# Designing a nanobody against a transglycosylase SLT domain-containing protein

Target, a transglycosylase SLT domain-containing protein: MEVLPRPRPIIASSKVANRCEEFRNLVKQYDWNVEVMLAIMMAESSCNPNALNTNSDGSNDLGLFQINSIHKKPNRENPELNVQYAYQIYKTQGLNAWVAYTNGNYLKFMK

Starting nanobody binder (both chains are numbered sequentially): QVQLAETGGGLVQPGGARTLSCAASESIFRLFNMGWYRQAPGKPRELVAEITSRGSINYGDSLKGRFTISRDNAANTVNLQMNNLAPEDTALYYCNALRITVRGIYNYWGQGTQVTVSS

Computed backbone of the complex, before any changes:
């Protein structure tokens, strides 16, 4: 069955941004741009704390920000910890730690 | 896959100067933290200088004031200016490219270029 493309609304992904609202308080605890980080979170996991991607090298990406197992962080599915780990990476790498930022995909989810 | 090519090594007299250059094969060079490391015979590899994708610079403890790192994102190069060279600076100098993302860690090394400071 072929799925026809849908028109994009003028306020793109406002329904999607609302899905991330339950995590706003976690995200705003850290010194970064909250709206940008919520948009990245949507682009990475659709704001699903149990999002799992299994990679061909045997590693996996898990949780709200899709933290890879190479970082050796426990309990990446826990929203509070996943956001904390993302901030630890952000402190050293800035927004360039996210391909969703460097390729512009996060813009689809900005208000 | 990033490939790194170091140039500028060779023999130099004490007190001399030398510029090492590292050319990267990657169009997204601007996103990498770049660094120079060195390894003298019988010693562990040590940091000489690093310059992040955001332009922040850090030098090895004993190297401040004599060495300067810079990068040229348009040319995909990172350079190490070494001044007032001494025999203890004799080592194999390695270029390093590091990009840490949430989804992976990408760490690449060049084959190294020898700097020999002879009295």
């Amino acid at each position: 069955m072929e799925v026809l493309p849908r028109p994009r609304p003028i306020i793109a992904s406002s329904k999607v941004a609302n899905r991330c609202e339950e995590f706003r308080n976690l995200v705003k605890q850290y010194d970064w741009n909250v709206e940008v980080m919520l948009a990245i979170m949507m682009a990475e996991s659709s704001c699903n704390p149990n999002a799992l991607n299994t990679n061909s090298d045997g590693s996996n990406d898990l949780g709200l920000f899709q933290i890879n197992s190479i970082h050796k962080k426990p309990n990446r599915e826990n929203p509070e910890l996943n956001v904390q780990y993302a901030y630890q990476i952000y402190k050293t790498q800035g927004l360039n730690a996210w391909v969703a930022y460097t390729n512009g995909n996060y813009l689809k989810f900005m208000k | 896959q990033v490939q790194l090519a170091e140039t500028g090594g060779g023999l130099v007299q004490p007190g001399g100067a030398r510029t090492l250059s590292c050319a990267a094969s990657e169009s997204i060079f601007r996103l990498f933290n770049m660094g120079w490391y060195r390894q003298a015979p019988g010693k562990p590899r040590e940091l000489v200088a690093e310059i992040t994708s955001r332009g922040s610079i850090n030098y090895g403890d004993s190297l401040k004031g004599r060495f300067t790192i810079s990068r040229d994102n348009a040319a995909n190069t990172v350079n190490l200016q070494m001044n007032n060279l001494a025999p203890e600076d004799t080592a194999l100098y390695y270029c390093n490219a590091l990009r840490i993302t949430v989804r992976g860690i990408y760490n690449y090394w060049g084959q190294g270029t020898q700097v020999t400071v002879s009295s």

All structures and binding effects here are computed estimates, and it would take experiments to confirm them.

## 1. Asn33→Asp

Problem: Binder Asn33, in the CDR1 loop, only grazes target Gln93. What is your verdict on Asn33→Asp: a help, a hindrance, or neither for predicted binding?

Solution: A help, and this candidate becomes the incumbent, the design to beat. Asp33 also just grazes Gln93, so the contacts do not explain the gain. The swap adds a negative charge with almost no change in shape, which may suit its surroundings.

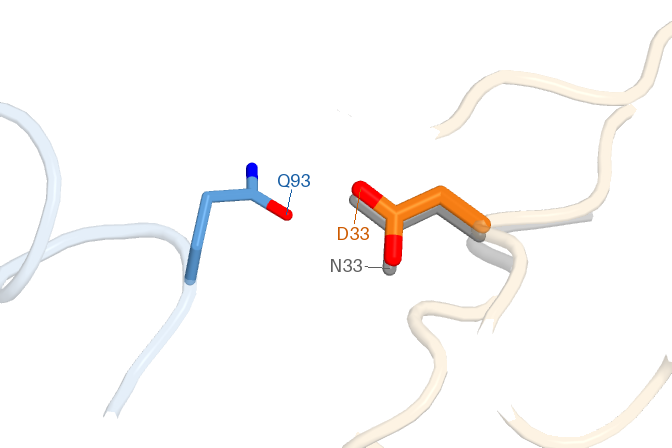
Asn33→Asp beside target Gln93, with the old side chain in gray, the new one in orange and target residues in blue. These views use one predicted model apiece and draw its polar contacts as dashes; the description keeps to bonds found in a majority of the models.

## 2. Thr101→Val/Val102→Tyr

Problem: In the binder's CDR3, Thr101 rests on target Ala97, and Val102 nestles against target Ile67, Ile89 and Trp98. Both backbones hydrogen-bond to target His71, and that of Val102 also pairs with the backbones of target Asn68 and Ala97. What would you expect Thr101→Val/Val102→Tyr to do to binding?

Solution: Probably weaken it greatly, so the incumbent stays. The model finds no reliable binding position. Tyrosine may be too bulky for valine's hydrophobic pocket, but position 101 also loses a hydroxyl, and neither swap can be blamed alone.

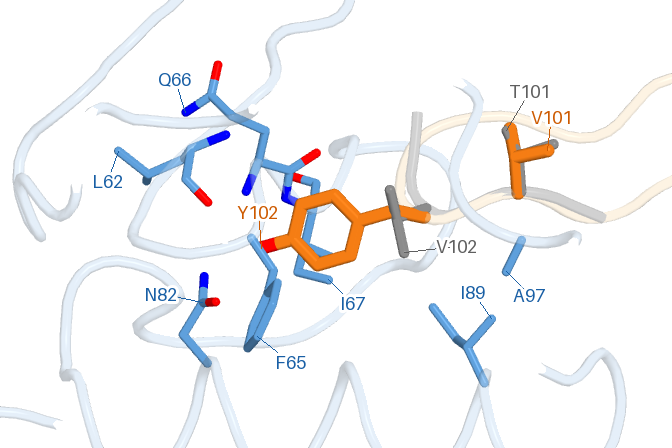
Thr101→Val/Val102→Tyr laid onto the earlier design's pose, near target Phe65, Ile67, Ile89 and Ala97.

## 3. Ile105→His

Problem: Binder Ile105, in CDR3, lies against Ile70 and His71 on a target helix. Does Ile105→His improve predicted binding, or is it a liability?

Solution: It's a liability, and the swap is dropped. The candidate's placement on the target is uncertain. A flat, polar ring probably covers this patch less well than a branched hydrocarbon does.

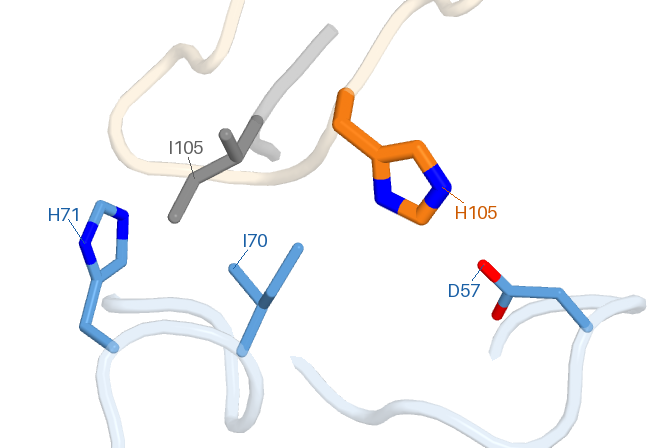
Ile105→His with target Asp57, Ile70 and His71.

## 4. Ser53→Gln

Problem: Binder Ser53, in CDR2, scarcely reaches target Asn96. Could Ser53→Gln give the binder a tighter hold?

Solution: No, the predicted hold stays similar, and the incumbent keeps its place. The longer glutamine does settle against Asn96, but this modest contact apparently adds little.

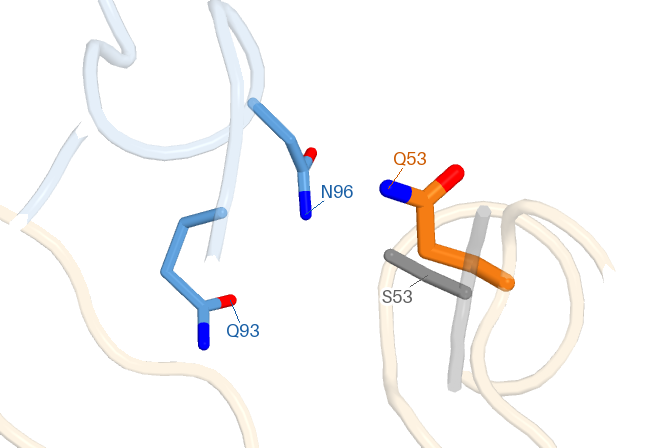
Ser53→Gln with target Gln93 and Asn96.

## 5. Val102→Ile

Problem: Binder Val102 sits among target Ile67, Ile89 and Trp98, its backbone bonded to target Asn68, His71 and Ala97. Is predicted binding up, down or flat after Val102→Ile?

Solution: Flat, so valine stays. Isoleucine keeps all those contacts and also reaches target Phe65 and Ala86. The pocket seems to have room for one more carbon, though filling it brings no clear reward.

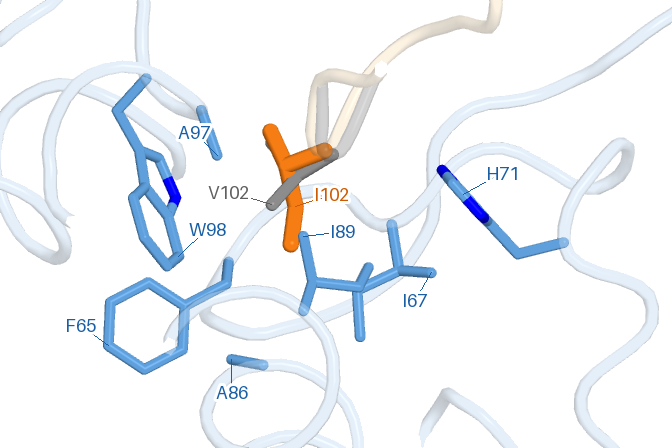
Val102→Ile among target Phe65, Ile67, Ala86, Ile89 and Trp98.

## 6. Ser53→Arg

Problem: The incumbent's Ser53 still makes only glancing contact with target Asn96. Would you call Ser53→Arg a help, a hindrance, or neither?

Solution: Neither, really, according to the prediction, and it is not kept. Arg53 lies against Asn96 and hydrogen-bonds to the backbone of target Gln93, while the backbone of binder Leu31 gains a bond to Asn96. The cost of pulling a flexible, charged side chain away from water may cancel these gains.

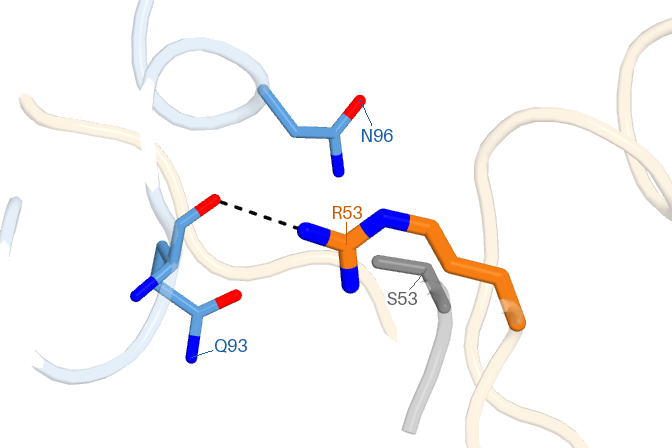
Ser53→Arg with target Gln93 and Asn96.

## 7. Leu31→Ser/Arg99→Asp

Problem: Binder Leu31, in CDR1, leans on target Asn96 and Thr102, and binder Arg99, in CDR3, hydrogen-bonds to the backbone of that Asn96. What would Leu31→Ser/Arg99→Asp do to the strength of binding, if anything?

Solution: Probably weaken it severely, so the pair is discarded. No dependable complex emerges. Serine offers much less packing surface, and aspartate reverses the charge and cannot donate arginine's hydrogen bond. Either swap, or both, could be responsible.

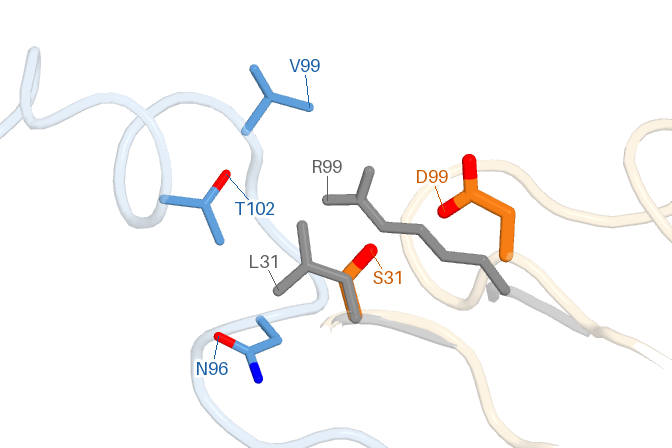
Leu31→Ser/Arg99→Asp laid onto the earlier design's pose, near target Asn96, Val99 and Thr102.

## 8. Arg30→His/Ser53→Gln

Problem: Binder Arg30, in CDR1, makes no lasting contact with the target, and binder Ser53 brushes target Asn96. Is Arg30→His/Ser53→Gln an improvement or a liability?

Solution: It improves predicted binding, and both swaps enter the incumbent. His30 also stays clear of the target, but Gln53 now hydrogen-bonds to target Asn96 and to both the side chain and backbone of target Gln93. Binder Arg54 gains contacts with target Lys91 and Gln93, while binder Arg99 loses its bond to Asn96.

Since Ser53→Gln alone was neutral, His30 may help indirectly, perhaps by letting the loops settle differently. It is not tested alone, so the gain belongs to the pair.

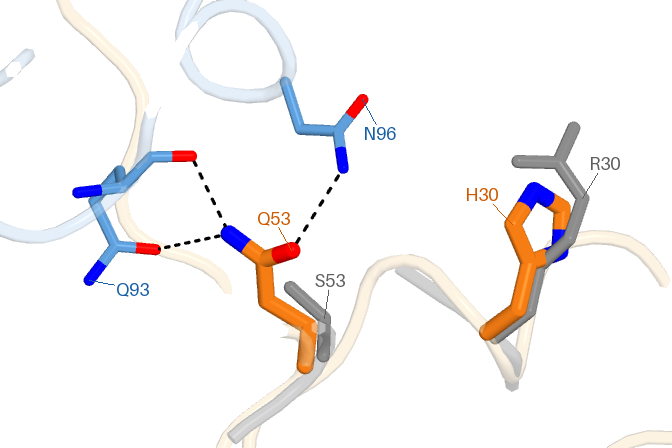
Arg30→His/Ser53→Gln with target Gln93 and Asn96.

## 9. Arg54→Met

Problem: Binder Arg54, in CDR2, hydrogen-bonds to the backbone of target Lys91 and rests on target Gln93. Could Arg54→Met tighten the hold?

Solution: Yes, a tighter hold is predicted, and this becomes the incumbent. Met54 gives up the hydrogen bond but lies against target Gln93 and Gly94, and binder Arg99 regains its bond to the backbone of target Asn96. A flexible, uncharged side chain may fit better over the surface that glycine leaves open, and it avoids placing a positive charge near Lys91.

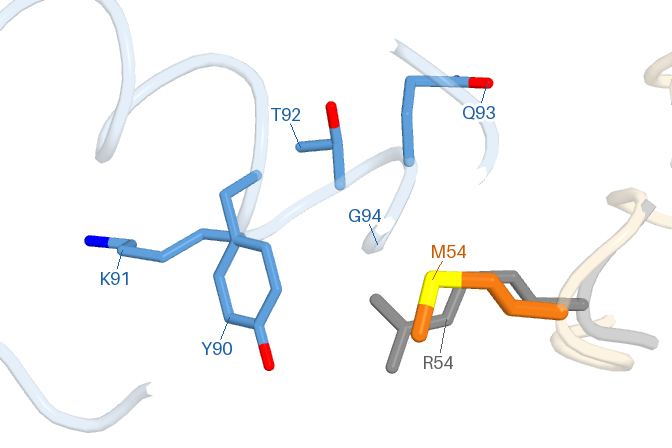
Arg54→Met with target Lys91, Gln93 and Gly94.

## 10. Gly104→Arg

Problem: Binder Gly104, in CDR3, hardly meets target Asn68 and Ile70. Up, down or flat: computed binding after Gly104→Arg?

Solution: Flat, and glycine remains. Arg104 forms a hydrogen bond to target Asn55 and a salt bridge with target Asp61, but binder Arg99 loses its bond to target Asn96. Asp61 already pairs with binder Arg103 in the incumbent, so a second positive partner may add little.

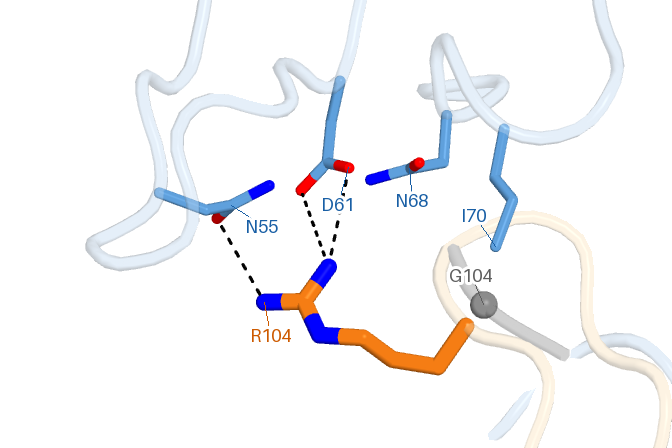
Gly104→Arg with target Asn55, Asp61, Asn68 and Ile70.

## 11. Arg103→Asn

Problem: Binder Arg103, in CDR3, forms salt bridges with target Glu44 and Asp61 and packs against Asp61 and target Gln66. It also hydrogen-bonds to the Glu44 backbone and, through its own backbone, to target Asn68. What is your verdict on Arg103→Asn?

Solution: A major hindrance to predicted binding, and the incumbent stands. The model cannot place this candidate with confidence. Asparagine is short and neutral, so it probably lacks both the reach and the charge to engage the two acidic residues.

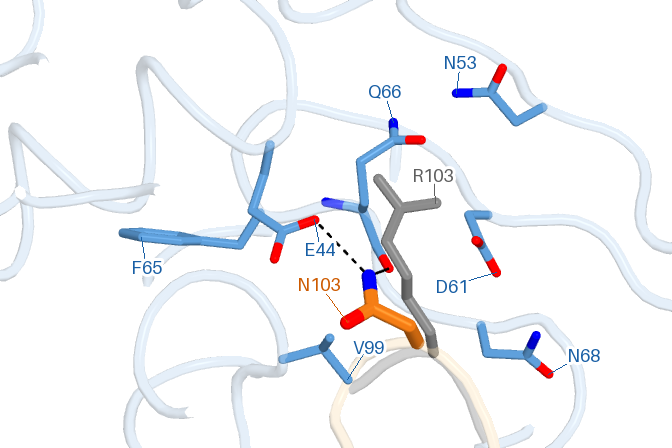
Arg103→Asn with target Glu44, Asp61, Gln66 and Asn68.

## 12. Arg99→Asn

Problem: Binder Arg99 donates a hydrogen bond to the backbone of target Asn96. How would you expect Arg99→Asn to affect binding?

Solution: Probably weaken it sharply, so arginine stays. No convincing binding position is found. The single bond is an incomplete explanation, since candidates 8 and 10 lost it without faring worse. Arginine's length or charge may also help support the shape of CDR3.

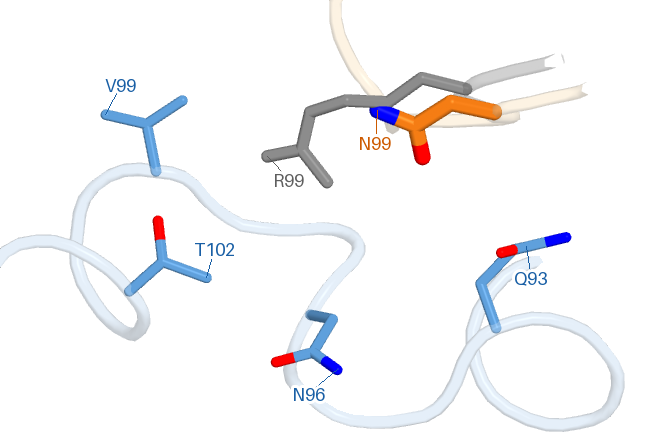
Arg99→Asn with target Gln93, Asn96, Val99 and Thr102.

## 13. Thr101→Ser/Arg103→Ser

Problem: Binder Thr101 touches target Ala97 and bonds through its backbone to target His71, while binder Arg103 bridges target Glu44 and Asp61. Does Thr101→Ser/Arg103→Ser improve binding, or is it a liability?

Solution: It's a serious liability in the prediction, and is set aside. The binder's position again becomes uncertain. Losing the salt bridges could be enough, as candidate 11 suggests, so this pair says little about the methyl group removed at position 101.

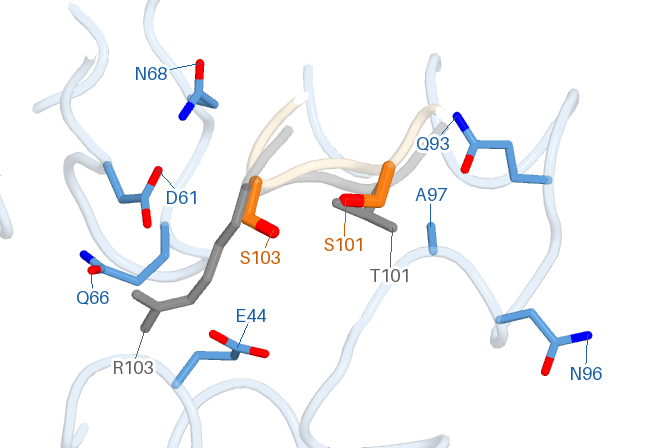
Thr101→Ser/Arg103→Ser with target Glu44, Asp61, Gln66 and Ala97.

## 14. Leu31→Phe

Problem: Binder Leu31 sits against both Asn96 and Thr102 of the target. Could Leu31→Phe give a tighter hold?

Solution: No, the modelled hold is looser, and leucine is retained. Phe31 keeps the contact with Thr102 but loses Asn96. Although larger, the rigid ring seems to follow this helical surface less closely.

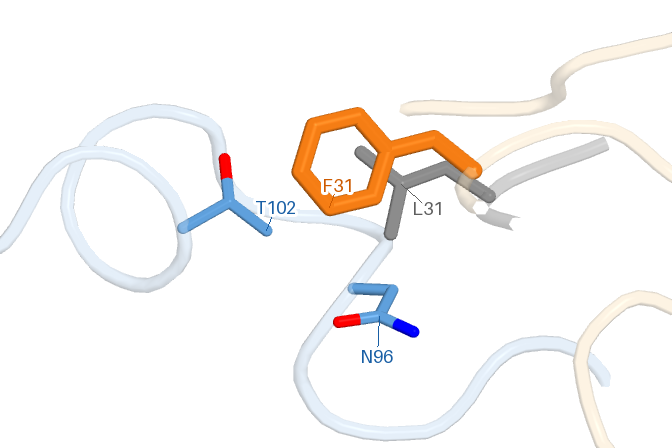
Leu31→Phe with target Asn96 and Thr102.

## 15. Ile100→Leu

Problem: Binder Ile100, in CDR3, presses against target Gln93. Does predicted binding go up, go down or stay flat after Ile100→Leu?

Solution: Down, by a long way, so the swap is rejected. Leu100 still meets Gln93, but binder Met54 loses contact with target Gly94, and binder Ile105 with target His71. Isoleucine branches closer to the backbone than leucine does, and that shape may keep the surrounding loops seated.

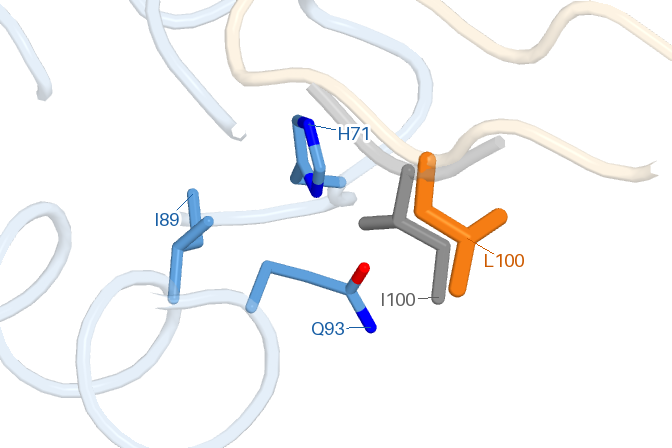
Ile100→Leu with target His71, Ile89 and Gln93.

## 16. Ile100→Tyr

Problem: The incumbent's Ile100 has target Gln93 as its packing partner. Is Ile100→Tyr a help, a hindrance, or neither?

Solution: A large hindrance, by prediction, and isoleucine stays. Tyr100 hydrogen-bonds to target His71 and packs against target His71, Ile89 and Gln93, so its contacts do not account for the loss. Like leucine, tyrosine lacks isoleucine's branch next to the backbone, which again suggests that shape matters here.

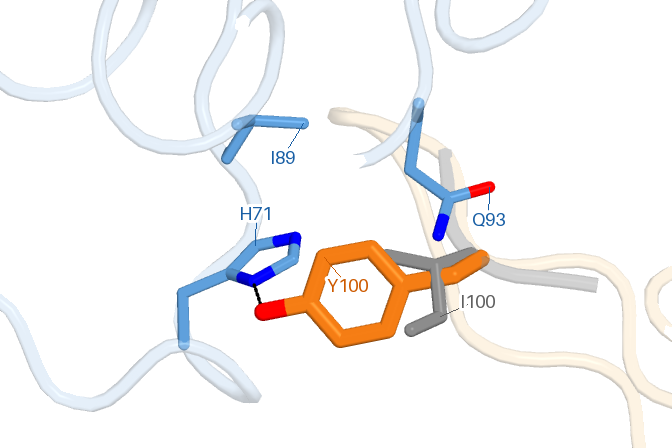
Ile100→Tyr with target His71, Ile89 and Gln93.

## 17. Gln53→Lys

Problem: Binder Gln53 hydrogen-bonds to target Gln93 and Asn96 and also rests on Asn96. What would you expect Gln53→Lys to do to binding?

Solution: Probably weaken it greatly, leaving the incumbent unchanged. Lys53 finds no stable contact, binder Asp33 loses a hydrogen bond to target Gln93, and binder Met54 leaves target Gln93 and Gly94. New contacts from binder Arg99 to target Thr102 and binder Val102 to target Ala97 do not compensate.

Glutamine's amide can both donate and accept hydrogen bonds, whereas lysine's amine only donates. Serine and arginine did about as well as glutamine in an earlier design, so the amide may matter only once this network has formed.

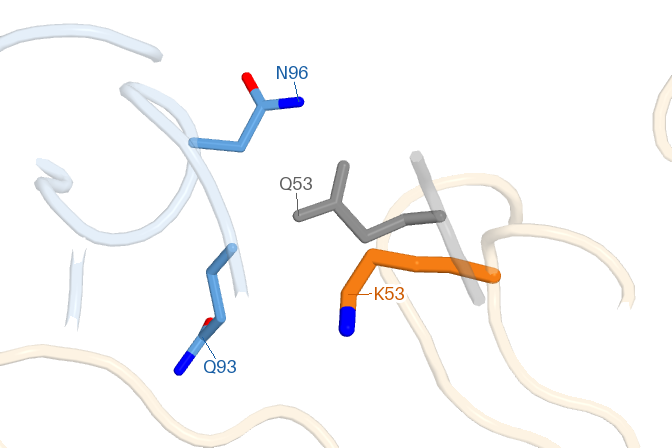
Gln53→Lys with target Gln93 and Asn96.

## What does this target want from a binder?

The best design is candidate 9, carrying Arg30→His/Asn33→Asp/Ser53→Gln/Arg54→Met. It is predicted to bind far better than the starting nanobody, with moderate confidence in the modelled interface.

Its sequence: QVQLAETGGGLVQPGGARTLSCAASESIFHLFDMGWYRQAPGKPRELVAEITQMGSINYGDSLKGRFTISRDNAANTVNLQMNNLAPEDTALYYCNALRITVRGIYNYWGQGTQVTVSS

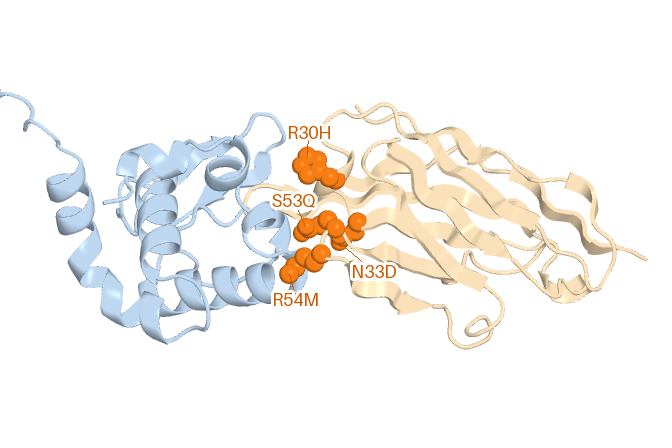
The whole final complex, with the target in pale blue, the binder in pale orange and the side chains that differ from the start as orange spheres.

The predictions favor keeping the binder's CDR3 core. Position 103 wants a long, positive arginine for target Glu44 and Asp61. Position 102 suits valine or isoleucine, facing target Ile89 and Trp98, with its backbone bonded to target Asn68, His71 and Ala97. Isoleucine is preferred at 100, against target Gln93, and at 105, against target Ile70 and His71. Arginine is favored at 99. Binder Thr101 supplies a backbone bond, though its side chain is never tested alone.

The predicted gains come from CDR1 and CDR2, mostly around target Gln93 to Asn96. There the models favor binder Asp33 and Gln53 as hydrogen-bonding partners, the latter accompanied by His30, and binder Leu31 and Met54 for nonpolar packing.

They argue against short, neutral side chains at binder positions 99 and 103, rings at 31, 100 and 105, leucine at 100, and lysine in place of Gln53. Extra contacts alone are a poor guide, since several candidates add them with no gain in predicted binding.